# Designing a minibinder for a Nitrospira peptidoglycan-associated protein

The target is a peptidoglycan-associated protein from an unclassified Nitrospira.

Target sequence: MAEPKMEIAKLEPSDFVPEEPEPSPPAPEPVPDRAADSGLADVFFDFDEYAIRPDARPILEKDAELLKKTYKDSGVLIEGHCDERGTVEYNLELGKRRAQAVKDYLVDLGIEESRIRIVSYGKERPFCTESEPSCWKQNRRGHFVRQ

Starting binder: SLLKELKKQYNINKKILKKLHVIAKALKKEADEAEEDEEKAGKLEKIAEAIWYIYMKLDDENDLLEFEIKQEKEREKKEKQ

This is the structural model for those sequences.
């Protein structure tokens, strides 16, 4: 397993650990996937990074323009997603940081903070399930859902 | 030209990525075939993971190069107008 560059010392999803006999902790409640015809484009992240890539900046500028004009009365949910590499707990935190970075960028572009919610799915809601680099890239994203 | 240099580096990296992919897959296969020898399998998997780490960093660099190539094509097009 590759060592993360941006490892946050001690990921703390909770000091409480679910009961050992269960194979996995409870998944976060699914968020409705309602982004039809929104035109809000997802942004992608480098491996083990949560920084906004240079190529994501013009994408987010377009997303912000849509939120200011076309969708001025809508809220938006930003989902943070990760590839399968690393622990569930590590990727929940990484996804949170990715979603937060996107939110912060949109706020800097003039979107009201109260219009933006974030959630992290870590590696628990993959867009692509193959164990190949091209598939891992597809999972490293900030995904927009209009609300 | 800058564009020619960017494309050259991109193509060099693509060749390296292909080799790293082949190596990582071969190491994983060898690790799977050595299941009875857990120490050998574990060492091979650690090496494969190191190769995947390098692969992903280089692949991210090529994503950036691809973006820069696009930007430089647009810049050269505007200079010729």
């Amino acid at each position: 397993m590759a060592e993360p560059k941006m490892e946050i010392a001690k990921l703390e999803p909770s000091d409480f650990v679910p009961e050992e006999p269960e194979p996995s902790p409870p998944a976060p409640e699914p968020v409705p996937d309602r982004a039809a015809d929104s035109g809000l484009a997802d942004v992608f992240f480098d491996f083990d990074e949560y920084a906004i890539r240079p190529d994501a900046r013009p994408i987010l500028e377009k997303d912000a323009e849509l939120l200011k004009k076309t969708y001025k009365d809508s809220g938006v949910l930003i989902e943070g997603h990760c590839d399968e590499r690393g622990t569930v707990e590590y990727n929940l935190e990484l996804g949170k940081r990715r979603a937060q970075a996107v939110k912060d960028y949109l706020v800097d572009l003039g979107i009201e903070e109260s219009r933006i919610r974030i959630v992290s799915y870590g590696k628990e809601r993959p867009f692509c399930t193959e164990s190949e680099p091209s598939c891992w890239k597809q999972n490293r994203r900030g995904h927009f859902v209009r609300q | 030209s800058l564009l020619k240099e960017l494309k050259k580096q991109y193509n060099i990296n693509k060749k390296i990525l292909k080799k790293l992919h082949v190596i990582a897959k071969a190491l994983k296969k060898e690790a799977d075939e050595a299941e009875e020898d857990e120490e050998k399998a574990g060492k091979l998997e650690k090496i494969a993971e190191a190769i995947w780490y390098i692969y992903m960093k280089l692949d991210d660099e090529n994503d950036l190069l691809e973006f820069e190539i696009k930007q430089e094509k647009e810049r050269e097009k505007k200079e010729k107008q």

All structures and binding effects here are computed, not measured, and may be mistaken.

## Step 1: Glu49Lys, Tyr55Gln, Met56Asp

Q: Do Glu49Lys, Tyr55Gln and Met56Asp gain or lose affinity against the parent sequence, initially the starting binder?

A: They lose much predicted affinity, with no reliable pose. On the binder's second helix, Glu49 pairs with target Arg85, Tyr55 touches target Pro133, and Met56 contacts target Phe47, Arg85 and Trp136. Lysine may repel Arg85, but no mutation is isolated.

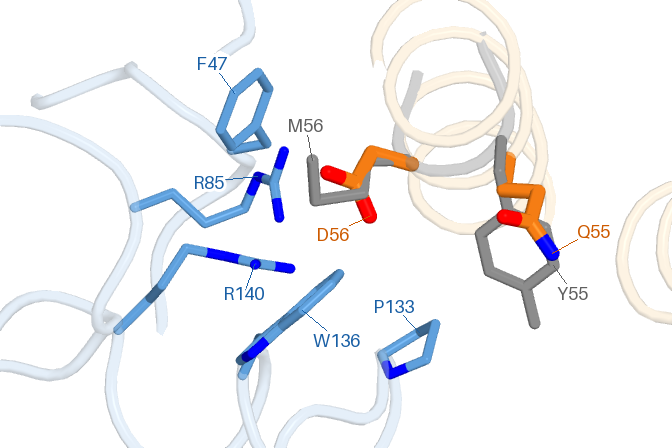
Met56Asp and Tyr55Gln overlaid near target Phe47, Arg85 and Pro133, with old side chains gray, new ones orange and target residues blue. These views use one predicted model apiece and draw its polar contacts as dashes; the discussion ignores those that don't recur across predictions.

## Step 2: Tyr53Asp

Q: Which binds more strongly, Tyr53Asp or the parent sequence?

A: The parent is predicted to be far stronger, and the variant's placement is uncertain. Tyr53 rests against target Phe47, and a short, charged aspartate probably covers that ring poorly.

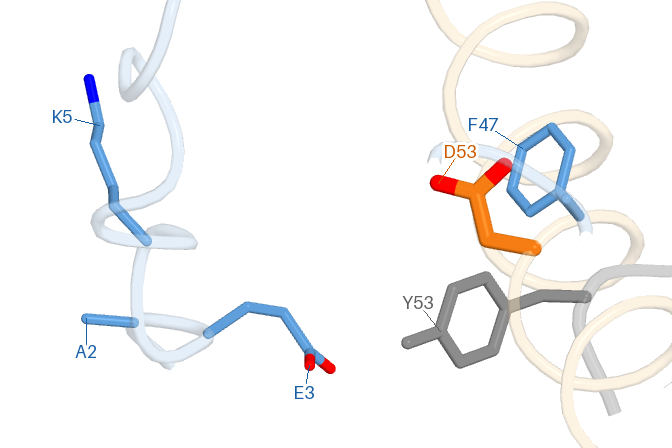
Tyr53Asp with target Lys5 and Phe47.

## Step 3: Lys25Met, Leu64Lys

Q: Is Lys25Met with Leu64Lys a gain, a loss or neutral?

A: A large predicted loss, without a dependable pose. Lys25, on the first helix, gives up the charge that pairs with target Glu132, while Leu64's nonpolar contact with target Pro54 acquires one. Either could hurt.

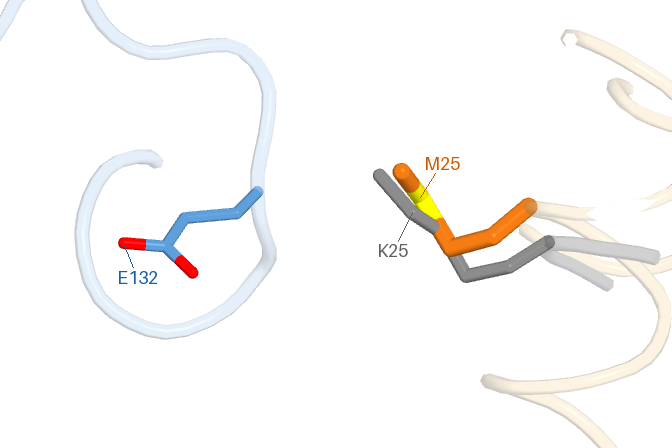
Lys25Met with target Glu132.

## Step 4: Met56Leu

Q: Does Met56Leu raise or lower affinity?

A: It lowers predicted affinity and leaves the docking uncertain. Leucine replaces methionine beside target Phe47, Arg85 and Trp136. Both are hydrophobic, so that property alone apparently does not satisfy this site.

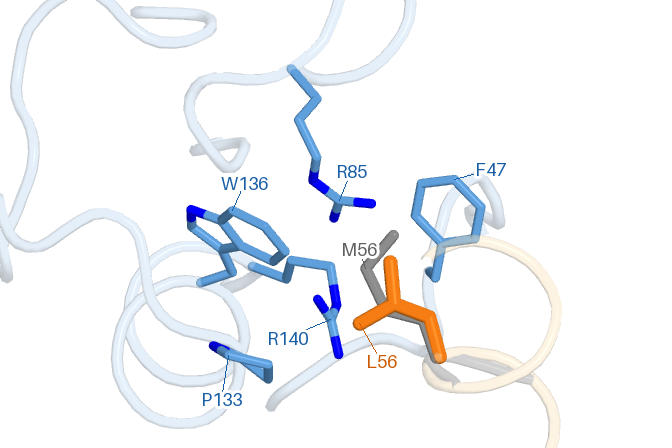
Met56Leu with target Phe47, Arg85 and Trp136.

## Step 5: His21Leu, Glu49Trp, Lys57Gln

Q: How does the His21Leu, Glu49Trp, Lys57Gln variant rank against its parent?

A: The parent is expected to bind far better, and the variant finds no convincing pose. The new side chains cannot reproduce His21's hydrogen bond to target Glu132, binder Glu49's salt bridge to target Arg85, or Lys57's to the target's own Glu49.

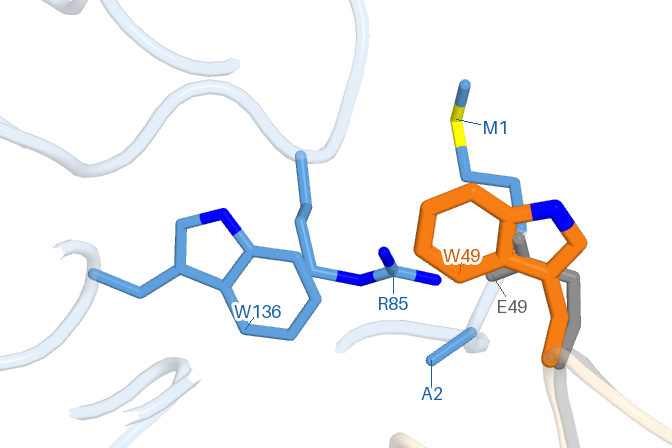
Glu49Trp overlaid near target Arg85 and Trp136.

## Step 6: Lys57Asp

Q: Gain, loss or neutral for Lys57Asp?

A: A large computed loss, with unreliable docking. Reversing the charge that faces target Glu49 plausibly turns attraction into repulsion.

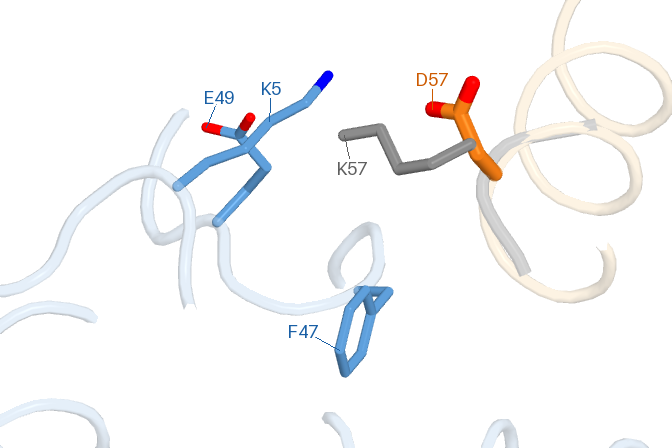
Lys57Asp overlaid near target Phe47 and Glu49.

## Step 7: Glu49Leu, Phe67Tyr

Q: Do Glu49Leu and Phe67Tyr add or cost affinity?

A: They cost much predicted affinity, and no clear pose emerges. Leucine cannot pair with target Arg85, and tyrosine adds a hydroxyl to the ring lying against target Pro54 and Asp55. Their effects cannot be separated.

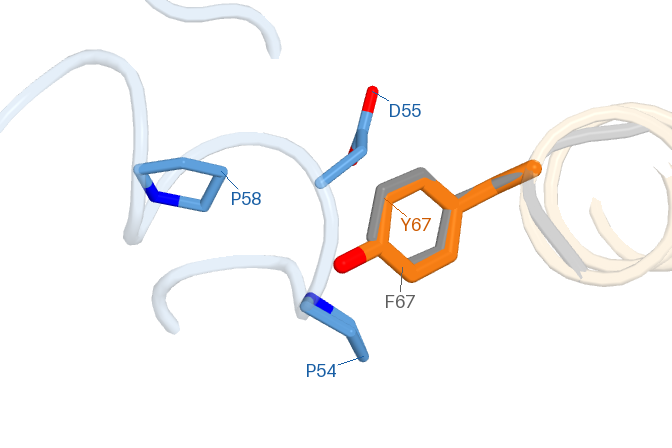
Phe67Tyr overlaid near target Pro54 and Asp55.

## Step 8: Tyr53Phe, Lys57Ile

Q: Which is stronger, the parent or Tyr53Phe with Lys57Ile?

A: The parent, by a wide predicted margin; the variant's position is doubtful. Phenylalanine keeps a ring for target Phe47 but drops the hydroxyl, and isoleucine cannot pair with target Glu49. Neither is tested alone.

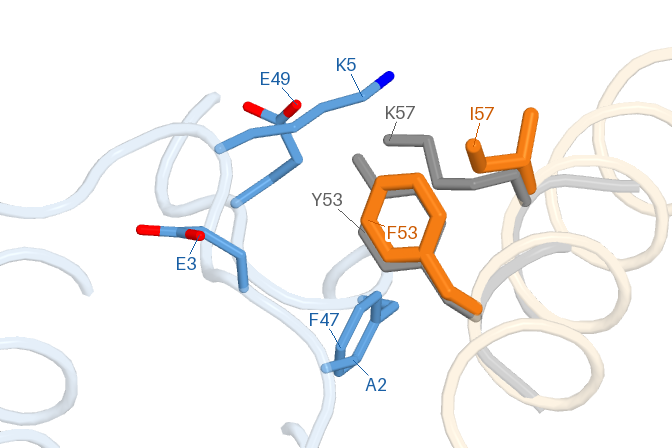
Tyr53Phe and Lys57Ile overlaid near target Phe47 and Glu49.

## Step 9: Phe67His

Q: Would you label Phe67His a gain, a loss or neutral?

A: A large modelled loss, with no trustworthy pose. Histidine's smaller, more polar ring probably suits target Pro54 less well than phenylalanine does.

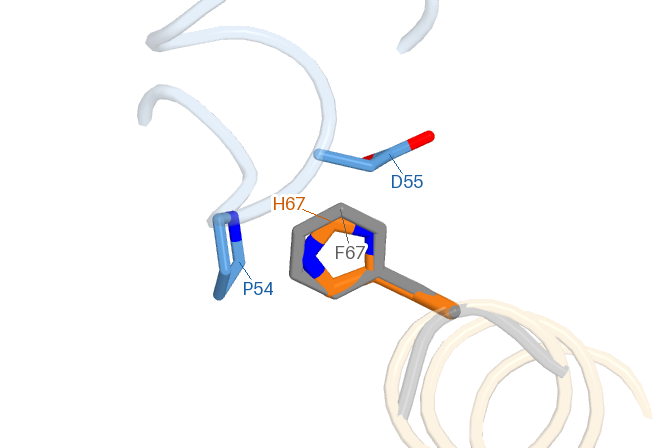
Phe67His overlaid near target Pro54 and Asp55.

## Step 10: Tyr53Phe, Asp60Glu, Phe67Asn

Q: Does affinity rise or fall with Tyr53Phe, Asp60Glu and Phe67Asn?

A: Predicted affinity falls sharply, and the pose is unresolved. Despite lying near target Asp46, Asp60 forms a salt bridge with target Arg140 and a hydrogen bond to target Phe47's backbone. Longer glutamate may misalign these, though binder position 53 also loses its hydroxyl and 67 its ring.

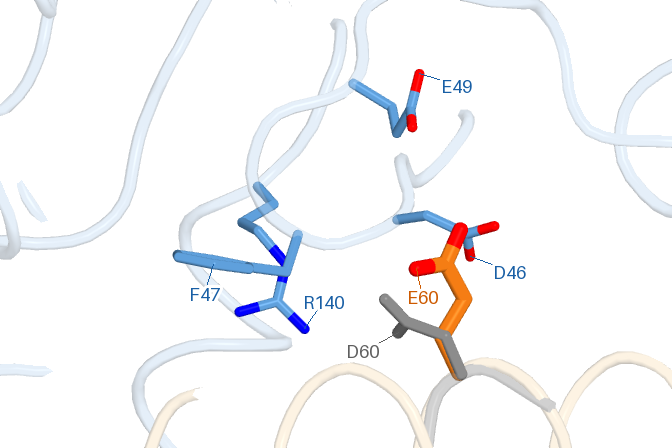
Asp60Glu overlaid near target Asp46, Phe47 and Arg140.

## Step 11: Tyr55Phe, Asp60Asn, Phe67Gln

Q: Which binds better, the parent or the Tyr55Phe, Asp60Asn, Phe67Gln variant?

A: The parent is computed to be far stronger; the variant docks ambiguously. A ring remains available for target Pro133, but the charge for target Arg140 and the ring for target Pro54 are gone, perhaps both at a cost.

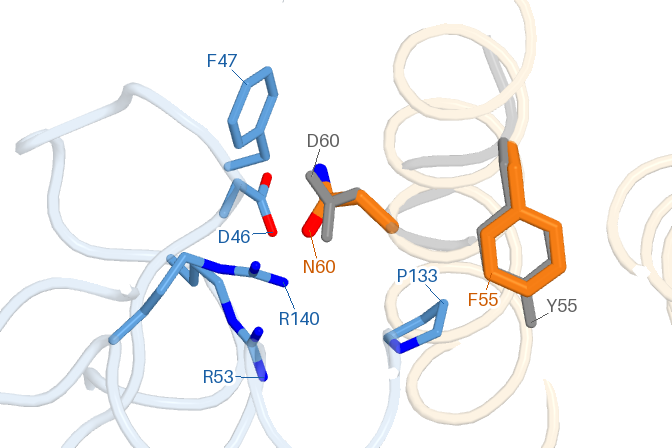
Asp60Asn and Tyr55Phe overlaid near target Pro133 and Arg140.

## Step 12: Glu49Leu, Leu64Asp

Q: Are Glu49Leu and Leu64Asp together a gain, a loss or neutral?

A: A large predicted loss, without a credible pose. Target Arg85 loses an acidic partner and target Pro54 a hydrophobic one. Either mismatch could contribute.

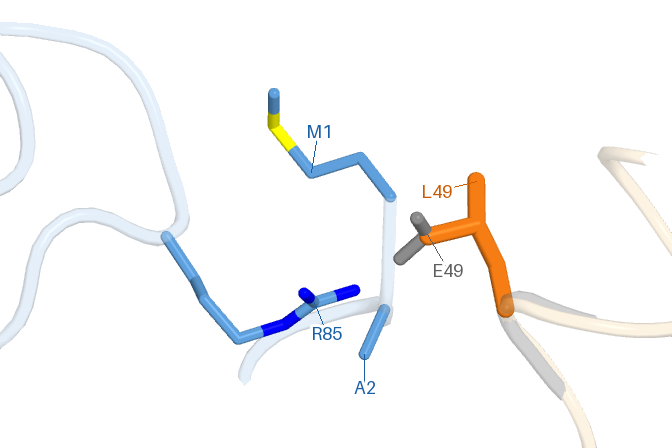
Glu49Leu overlaid near target Arg85.

## Step 13: Asp63Glu

Q: Does Asp63Glu gain or lose affinity?

A: It loses much expected affinity and cannot be placed reliably. Asp63 bridges target Arg53 and Lys137. Glutamate keeps the charge but adds a carbon, suggesting that reach matters here.

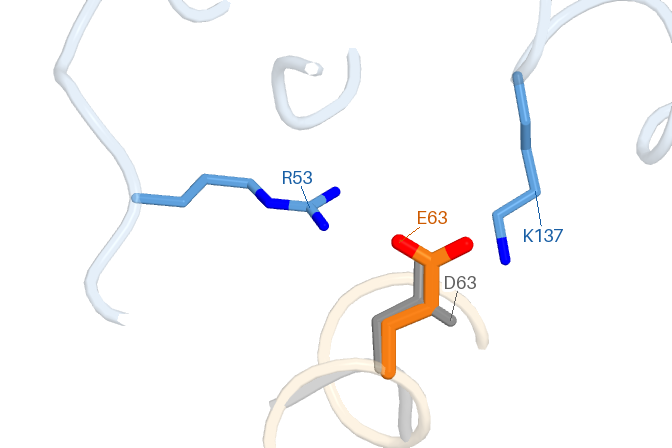
Asp63Glu overlaid near target Arg53 and Lys137.

## Step 14: Ile47Lys, Tyr53Met

Q: How does Ile47Lys with Tyr53Met rank against the parent?

A: The variant is predicted to be stronger and becomes the parent sequence. Binder position 47 makes no lasting target contact before or after, while Met53 takes over tyrosine's contact with target Phe47. The pose shifts, and Lys57's salt bridge to target Glu49 disappears, so that bond seems dispensable. The contacts do not explain the gain.

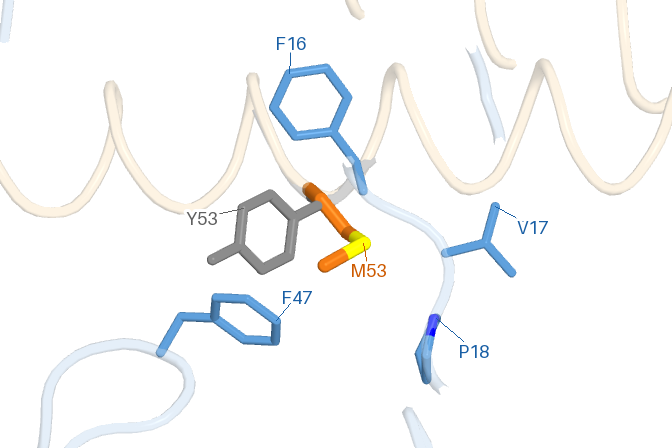
Tyr53Met near target Phe16, Pro18 and Phe47, with the old binder overlaid on the new pose.

## Step 15: Trp52Tyr, Asp63Ser, Phe67Ile

Q: Gain, loss or neutral for Trp52Tyr, Asp63Ser and Phe67Ile?

A: A large computed loss, with uncertain placement. Trp52 spans target Arg85, Pro133 and Trp136, which smaller tyrosine may cover less fully. Serine also removes the charge for target Arg53 and Lys137, and isoleucine the ring against target Pro54.

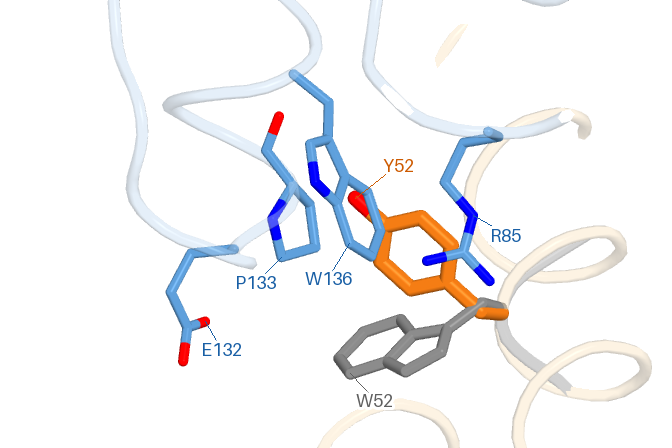
Trp52Tyr overlaid near target Arg85, Pro133 and Trp136.

## Step 16: Ile23Pro, Asp60Asn

Q: Do Ile23Pro and Asp60Asn strengthen or weaken binding?

A: Predicted binding weakens greatly, leaving no settled pose. Ile23 has no persistent target contact, but proline may distort the first helix. Asparagine, meanwhile, cannot form the salt bridge with target Arg140.

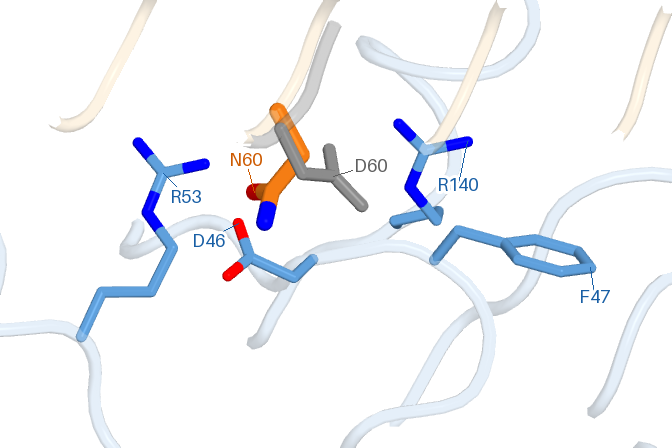
Asp60Asn overlaid near target Asp46, Phe47 and Arg140.

## Step 17: Met56Asp

Q: Which binds more strongly, Met56Asp or the current parent?

A: The variant appears stronger in the model and is carried forward. In a shifted pose, Asp56 keeps methionine's contact with target Phe47, gives up target Trp136, and forms a salt bridge with target Arg85, which binder Glu49 releases. That pairing, unavailable to methionine or leucine, probably explains the gain. Step 1 includes this same mutation on another parent, showing how a group's result can hide a useful member.

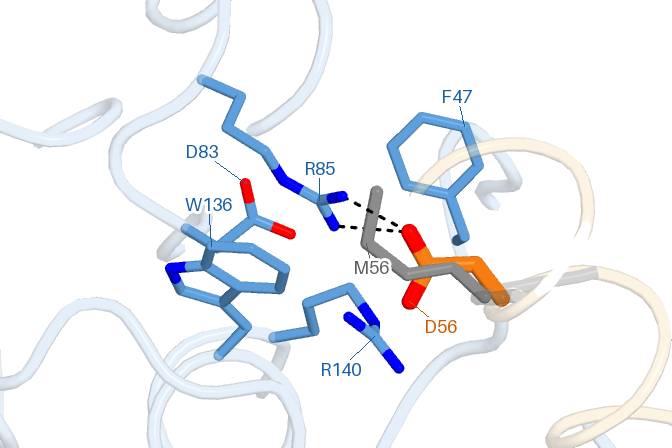
Met56Asp with target Phe47, Arg85 and Trp136.

## Step 18: Tyr55Phe, Asp60Asn, Phe67Leu

Q: Is Tyr55Phe with Asp60Asn and Phe67Leu a gain, a loss or neutral?

A: A large predicted loss, in an altered pose. Phe55 still meets target Pro133. Asn60 touches target Asp46 but loses the bonds to target Arg140 and Phe47's backbone, while Leu67 only grazes target Pro54 and leaves target Asp55. Those lost contacts are the likely causes.

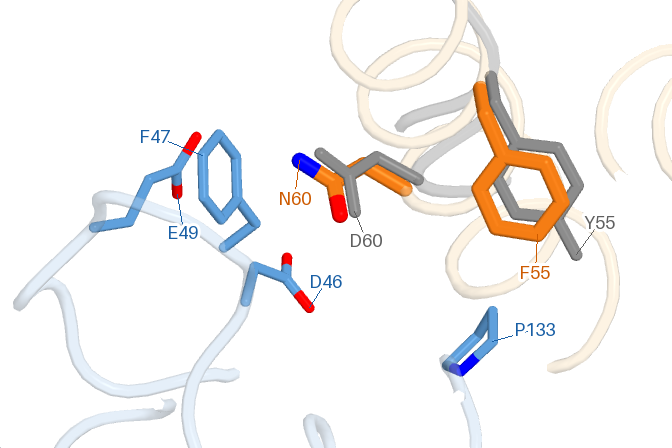
Asp60Asn and Tyr55Phe near target Asp46, Phe47 and Pro133, with the old binder overlaid on the new pose.

## Step 19: Leu20Val, His21Tyr, Ile23Val

Q: Do Leu20Val, His21Tyr and Ile23Val gain or lose affinity?

A: They gain predicted affinity and are kept. Tyr21 retains histidine's hydrogen bond to target Glu132 and contact with target Pro133, and also lies against target Pro23 and Glu132. Two previously unengaged positions join in: Val20 brushes target Ile8, and Val23 meets target Phe16. As the pose shifts, binder Ile54 reaches target Ile8 too. Broader nonpolar packing plausibly helps, though no single mutation can take the credit.

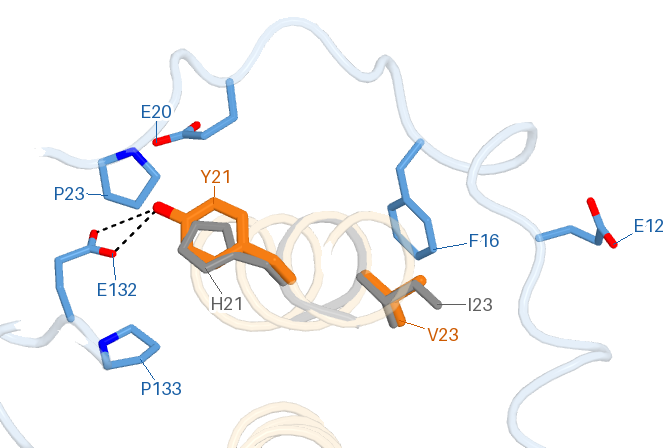
His21Tyr and Ile23Val near target Phe16, Pro23, Glu132 and Pro133, with the old binder overlaid on the new pose.

## What this target wants from a binder

The best design carries Leu20Val, His21Tyr, Ile23Val, Ile47Lys, Tyr53Met and Met56Asp. It is predicted to bind far better than the starting binder, through a confidently modelled interface.

Final binder: SLLKELKKQYNINKKILKKVYVVAKALKKEADEAEEDEEKAGKLEKKAEAIWMIYDKLDDENDLLEFEIKQEKEREKKEKQ

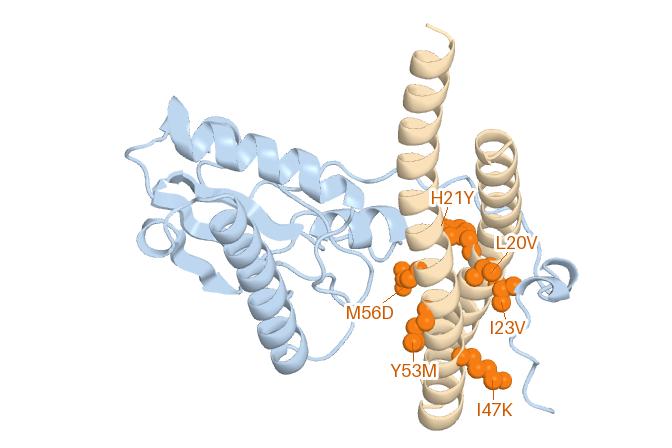
The final complex, with the target pale blue, the binder pale orange and mutated side chains as orange spheres.

The predictions favor short acidic side chains along the binder's second helix: Asp56 for target Arg85, Asp59 for target Lys137, Asp60 for target Arg140 and Phe47's backbone, and Asp63 for target Arg53 and Lys137.

Around these, they favor nonpolar packing: Trp52 and Tyr55 on target Pro133, Met53 on target Phe47, Ile54 on target Met6 and Ile8, and Leu64 and Phe67 on target Pro54. On the first helix, Tyr21 and Lys25 offer target Glu132 a hydrogen bond and a positive charge, while Val23 contacts target Phe16.

Single mutations argue against aspartate at binder positions 53 and 57, leucine at 56, glutamate at 63 and histidine at 67. Changing Asp60 or putting a charge on position 64 also looks unfavorable in the predictions, though that evidence comes only from combined mutations.